# Mutating a minibinder against RraB

The binder covers a surface of RraB, a ribonuclease E inhibitor from Micrococcales, where a helix lies beside the edge of a β-sheet. The binder has 64 residues, and its own helix and three strands all meet this site. Every structure and binding outcome described here comes from computer prediction, not measurement.

Target sequence: MSNTERFNQEYAGWAPLREQRIELGDNLAAARPVEHFAYFGRKAHAKEAEAALRAAGFEVETARQGFKVALQATRPQSLSDEEVAAFLAEVIGVVEHARGSYDGWGAMTA

Starting binder: QEELERRFEEHFPPSYGRALGIDDDYEIIEVIVVADDPDSRLVIVIYRRRSDGALRLILARLPR

Predicted complex (target, then binder):
């Protein structure tokens, strides 16, 4: 799957997610830890992504999940349209370059 | 509702949360389908942290 195709799939969900966050009283301009989820078929691939994400300022955790390695990357971000587009493109790009699969993202309300 | 929660928990097991250091202090309170595509569903999952009621929203794609 290309980086552009996955980005379009993920960003298409931002508008309804934004509306739900506003309904719940979320302050989108406030920085909060934004969490990204991915998985990898090989430990070496996960380590490559981990190194690149940490170099980009993410806190990264990994764990074995059956026959795959689960990864969660977290960095403080606000949820403007531009920032959401930017961090999706960034993280999807790193994950897919390392032969991983981007699985989703989330954050607490702020 | 119950079936969507089960499917999501199978796809996003607690080990994902353990990778972050999230323990079992969260519960799913809502799953909202925002797109229903041929091979998958795009969902918003709302978690509530039991300790203080704080809300966490995840956007994820569930395979059919």
């Amino acid at each position: 799957m290309s980086n552009t195709e996955r980005f379009n799939q993920e960003y298409a969900g931002w508008a309804p997610l934004r509306e739900q966050r506003i309904e719940l009283g979320d302050n989108l301009a406030a920085a909060r830890p934004v969490e990204h989820f991915a998985y990898f078929g090989r430990k070496a691939h996960a380590k490559e992504a981990e190194a690149a994400l940490r170099a980009a300022g993410f806190e990264v955790e990994t764990a074995r999940q059956g026959f795959k390695v689960a990864l969660q990357a977290t960095r403080p971000q606000s949820l403007s349209d531009e920032e959401v587009a930017a961090f999706l493109a960034e993280v999807i790009g790193v994950v897919e370059h390392a032969r991983g699969s981007y699985d989703g993202w989330g954050a607490m309300t702020a | 509702q119950e079936e969507l929660e089960r499917r999501f928990e199978e796809h996003f097991p607690p080990s994902y949360g353990r990778a972050l250091g999230i323990d079992d202090d969260y519960e799913i309170i809502e799953v909202i389908v925002v797109a229903d595509d041929p091979d998958s569903r795009l969902v918003i999952v709302i978690y509530r942290r039991r300790s203080d009621g704080a809300l966490r929203l995840i956007l994820a794609r569930l395979p059919r």

Mutations are always in the binder, and each candidate is built on the running best and compared with it.

1. L42N/A54E/R61M changes strand residues that only graze the target, at G13, M108 and Q9/D103 respectively. With these mutations, predicted binding goes down. E54 packs against target M108 and M61 against Q9, but N42 finds no steady partner and binder L59 loses its backbone hydrogen bond to target W105. Weaker strand pairing may be the cost, though no single mutation can be blamed.

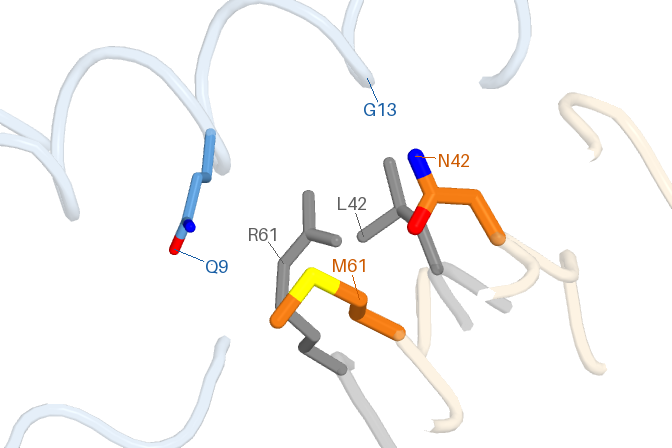
R61M and L42N near target Q9 and G13, with old side chains gray, new ones orange and target residues blue. The close-ups each come from a single predicted structure, whose polar contacts are dashed; only those that persist from model to model count as bonds in the text.

2. F12W/A19S/R56Y alters helix residues resting on target F37/D103 and E61, and a strand arginine that forms a salt bridge with target E35. The mutations spare predicted affinity. W12 adds a hydrogen bond to target D103, while S19 makes little contact. Y56 hydrogen-bonds to target E35 and lies along G106 to M108, perhaps compensating for the lost salt bridge.

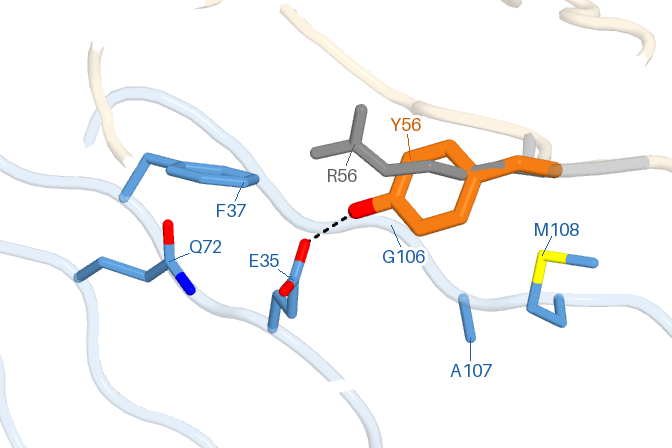
R56Y with target E35, G106, A107 and M108.

3. I32R replaces a first-strand residue that packs against Q20 of the target helix. In this mutant, modelled binding is preserved. R32 hydrogen-bonds to the same glutamine, apparently an even exchange of packing for a polar contact.

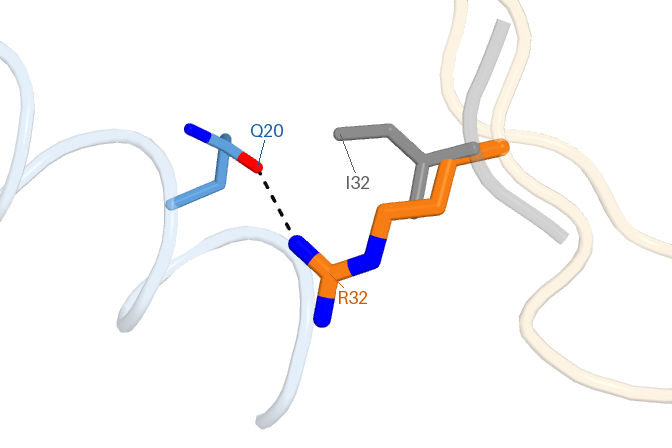
I32R beside target Q20.

4. A19L/L55I/R61K changes residues that touch target E61, pack on L24, and graze Q9/D103, respectively. The trio leaves predicted binding about where it was. L19 reaches more of the target sheet, but I55 gives up target L24, and K61 bonds to the D103 backbone while bringing its positive charge near target R6. Gains and losses plausibly cancel.

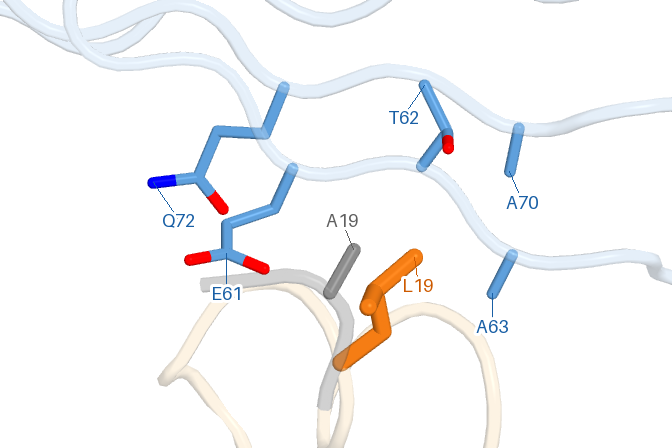
A19L with target E61, T62, A63 and A70.

5. F12W alone enlarges the helix ring that sits on target F37 and D103. Computed binding stays put. Tryptophan covers the same residues, without the hydrogen bond seen in candidate 2, so the larger ring seems to add little.

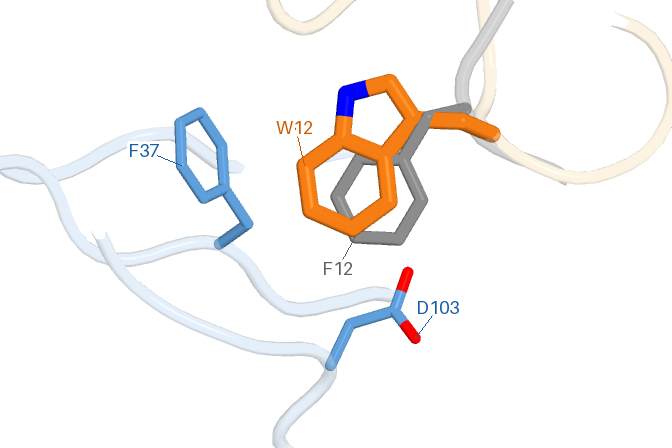
F12W with target F37 and D103.

6. Y16E/L20V/L57V changes two helix residues, which contact target F37/A70/D103 and E35/Q72, and a strand leucine lying against target L17, Q20, R21 and L24. Predicted affinity is largely spared. E16 has no steady contact, and V20 moves toward target E61, T62, A63 and A70. V57 packs only on target R21 but keeps its backbone hydrogen bonds. Those bonds and the new V20 packing may cushion the losses.

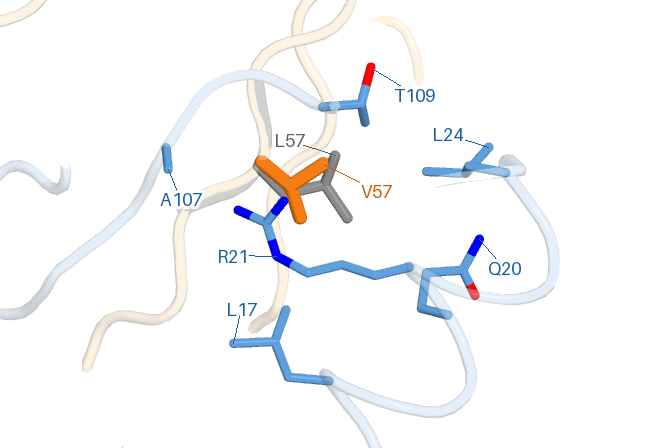
L57V with target L17, Q20, R21, L24 and A107.

7. H11Y/P13R/L20I lies in the binder helix, where H11 hydrogen-bonds to target D103, P13 touches Q65, and L20 packs on E35 and Q72. Predicted binding is enhanced, and this mutant becomes the running best. Y11 keeps the bond to target D103, I20 adds F37, and R13 has no steady contact. Binder Y16 also packs more widely, onto target A38 and D103. The helix may sit better without its proline, but the mutations' contributions cannot be separated.

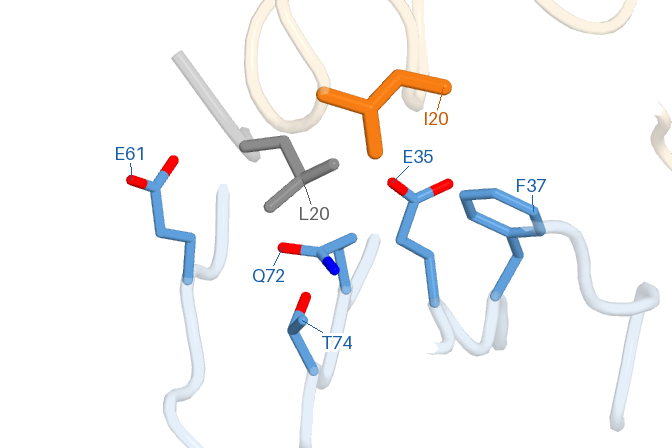
L20I with target E35, F37 and Q72.

8. I58R replaces a third-strand residue in slight contact with target F37, W105 and G106. It sharply reduces modelled binding. R58 hydrogen-bonds to the backbone of target D103, but the binder shifts, pulling its Y11 off target D103 and its F12 off F37. A long, charged side chain probably cannot fit here without displacing the helix.

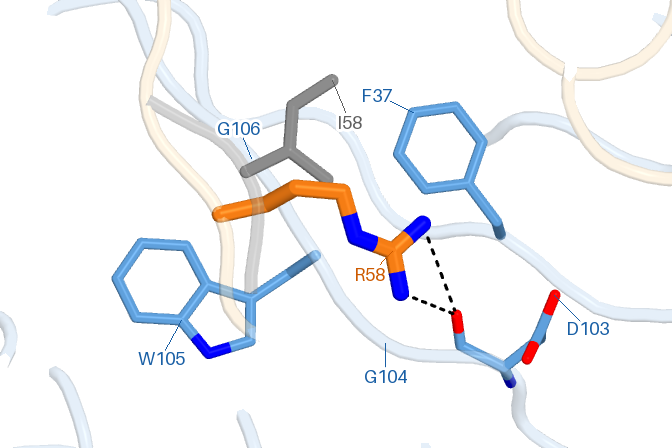
I58R with target F37 and D103 through G106.

9. In Y16W/Y26W/I44V, the original Y16 hydrogen-bonds to target D103 and the A38 backbone, Y26 grazes M108, and I44 packs on P16 and L17. Predicted binding goes down. W16 still covers target F37 and W26 packs on M108, but the bond from position 16 to target D103 disappears and V44 no longer reaches P16. Either loss could outweigh the added ring surface.

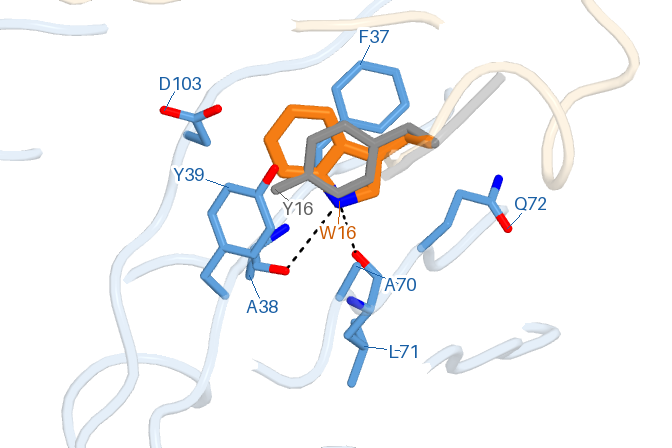
Y16W with target F37, A38, Y39, A70, L71 and D103.

10. S15V changes a helix residue that brushes target Q65 and A70. The mutation compromises predicted affinity. Valine touches them just as lightly, and binder A19 loses target E61. These contacts explain little, though β-branched valine is generally a poor helix former.

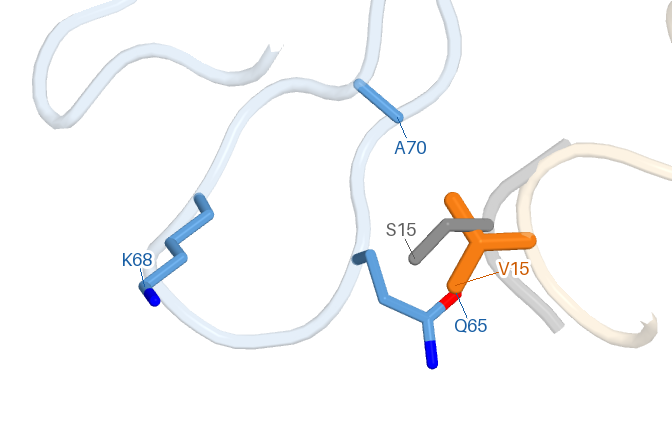
S15V near target Q65, K68 and A70.

11. A60N enlarges a third-strand residue that scarcely reaches target D103 and G104. Modelled binding is enhanced, making this the running best. N60 packs against both and hydrogen-bonds to the G104 backbone. With nothing else changed, the likely explanation is that a neutral amide fills the gap and satisfies a backbone group at the target's sheet edge.

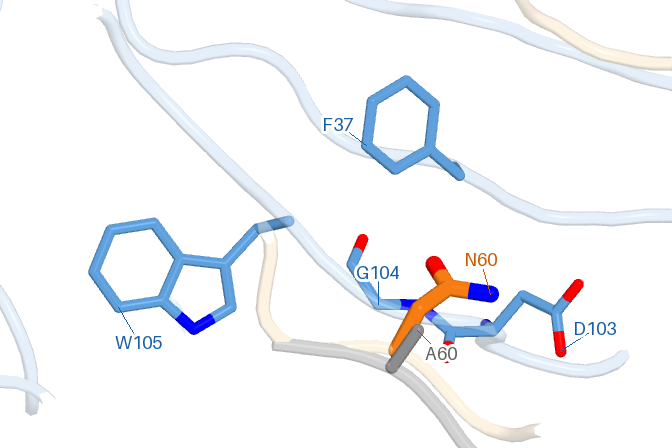
A60N with target D103, G104 and W105.

12. Y16L/L55S/N60L replaces the tyrosine spanning target F37, A38, A70 and D103, the leucine on L24, and the asparagine bonded to G104. Together they greatly reduce predicted binding. L16 retains only target F37, S55 loses L24, and L60 loses G104. Leucine side chains cannot hydrogen-bond and serine offers little greasy surface, so the damage is probably shared.

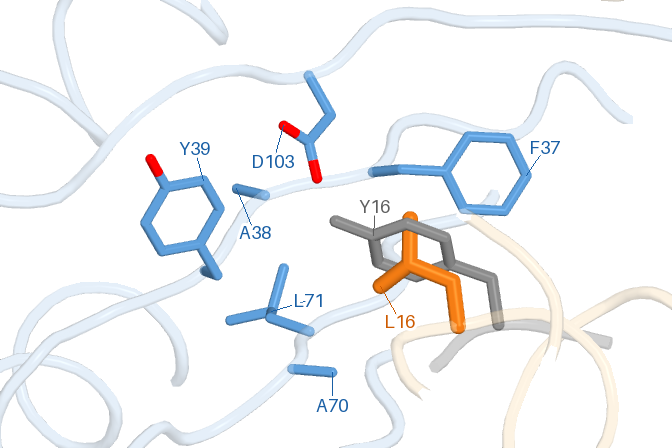
Y16L with target F37, A38, A70 and D103.

13. Y11D replaces a helix ring that packs against and hydrogen-bonds to target D103. Computed binding goes down. D11 loses both interactions and only grazes target K68. Histidine and tyrosine can each donate a hydrogen bond here, whereas aspartate is short and shares the negative charge of target D103, which probably explains the drop.

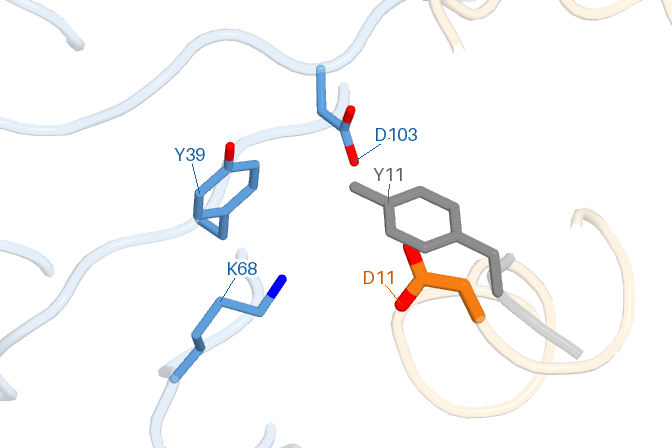
Y11D with target Y39, K68 and D103.

14. L42H/I46L/R56Y changes two second-strand residues in light contact with the target helix, plus the arginine paired with target E35. The mutations compromise predicted affinity. H42 hydrogen-bonds to target E10, L46 packs on L24, and Y56 again trades the salt bridge for a hydrogen bond and packing. Binder A19 loses target E61, and binder L57 loses target Q20. R56Y was tolerated in candidate 2, in different company, so the cause is unresolved.

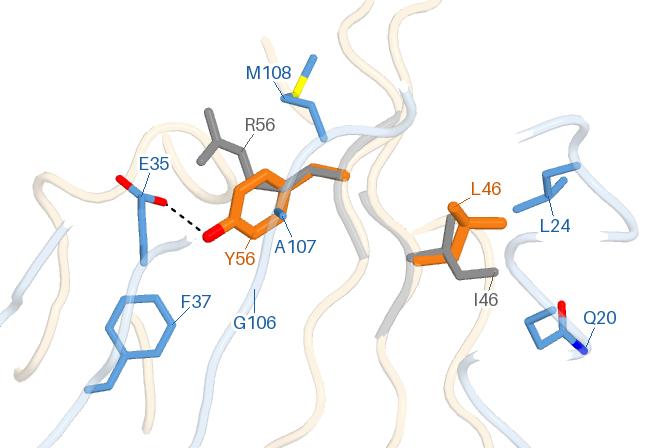
R56Y and I46L with target Q20, L24, E35 and M108.

15. L57N alters the third-strand leucine that packs along the target helix and bonds through its backbone to target R21 and A107. Modelled binding is greatly diminished. N57 retains only packing on target L17. Valine kept the backbone bonds in candidate 6, suggesting that a hydrophobic side chain holds the strand in place where a polar one cannot.

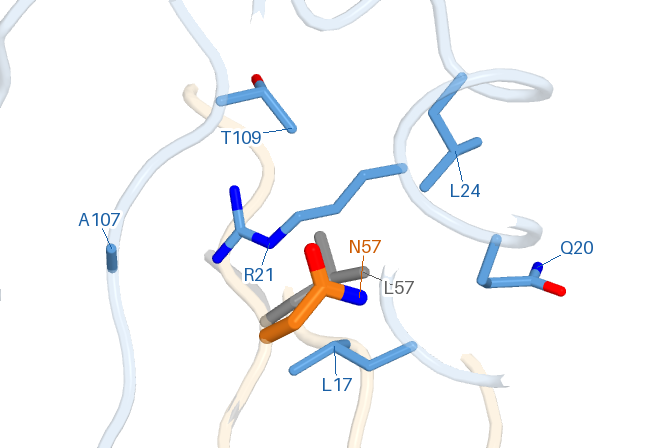
L57N with target L17, Q20, R21, L24 and A107.

16. I44L reshapes a second-strand side chain resting on target P16 and L17. It leaves predicted binding essentially as it was. L44 keeps target L17 and exchanges P16 for Q20, so this patch appears to accept either isomer.

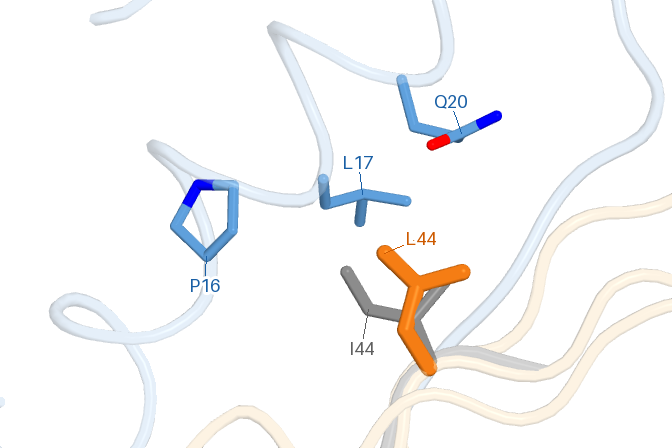
I44L with target P16, L17 and Q20.

17. Y26L replaces a first-strand ring that only skims target M108. Predicted binding falls steeply. L26 has no steady contact, and farther away binder Y16 loses its bond to target A38 while binder A19 leaves target E61 and Q72. The local contact cannot explain so large a drop; the tyrosine may support the binder's own fold.

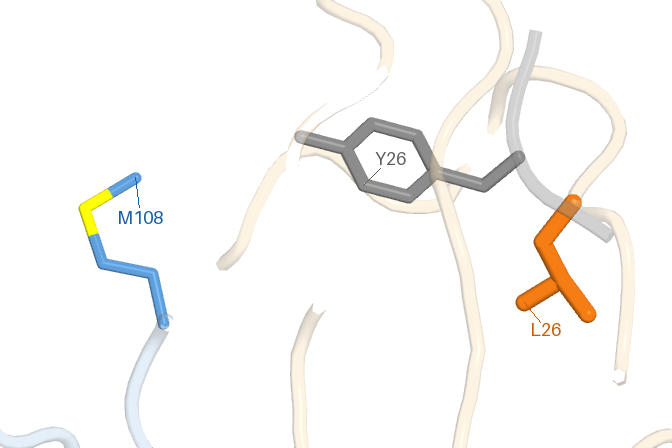
Y26L near target M108.

18. N60D changes the amide that packs on target D103 and hydrogen-bonds to the G104 backbone. The mutation severely compromises predicted affinity. D60 loses that bond and puts a negative charge close to target D103. Since the shape hardly changes, repulsion and the missing hydrogen-bond donor are the likely causes.

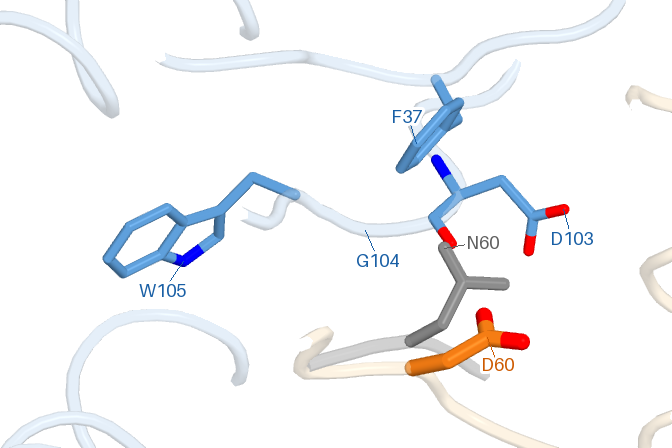
N60D with target D103 and G104.

The best design overall is candidate 11, which carries H11Y/P13R/L20I from candidate 7 together with A60N. It is predicted to bind far better than the starting design, with a confidently modelled interface.

Final binder: QEELERRFEEYFRPSYGRAIGIDDDYEIIEVIVVADDPDSRLVIVIYRRRSDGALRLILNRLPR

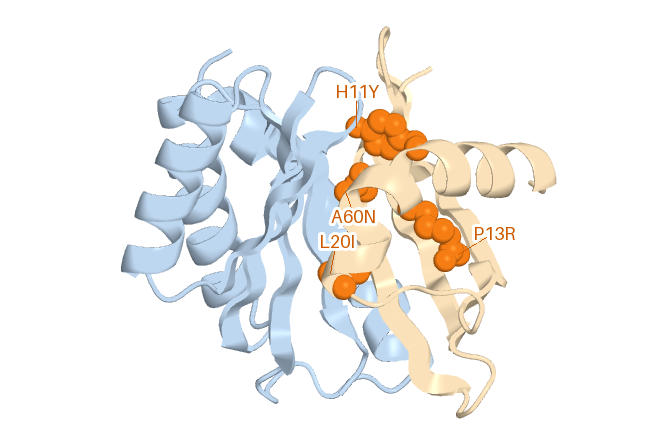
The final complex, with the target pale blue, the binder pale orange and side chains that differ from the start as orange spheres.

Against this target, the predictions favor a binder strand that continues the target sheet, with backbone bonds from binder positions 55, 57, 59 and 61 to target T109, A107, W105 and D103. Hydrophobic side chains at binder 44, 55, 57 and 59 cover the target helix, and position 57 has the clearest need for one. Around target D103 and G104, the predictions favor neutral hydrogen-bond donors, with tyrosine at binder 11 and asparagine at 60. Binder F12, Y16 and I20 cover target F37, although Y16 was replaceable in one early combination, and binder R56 supplies a salt bridge to target E35.

The predictions disfavor aspartate at binder 11 or 60, asparagine at 57, arginine at 58, valine at 15 and leucine at 26. The last three replace residues that hardly touch the target, so sparse contact does not mean that a position is free to change.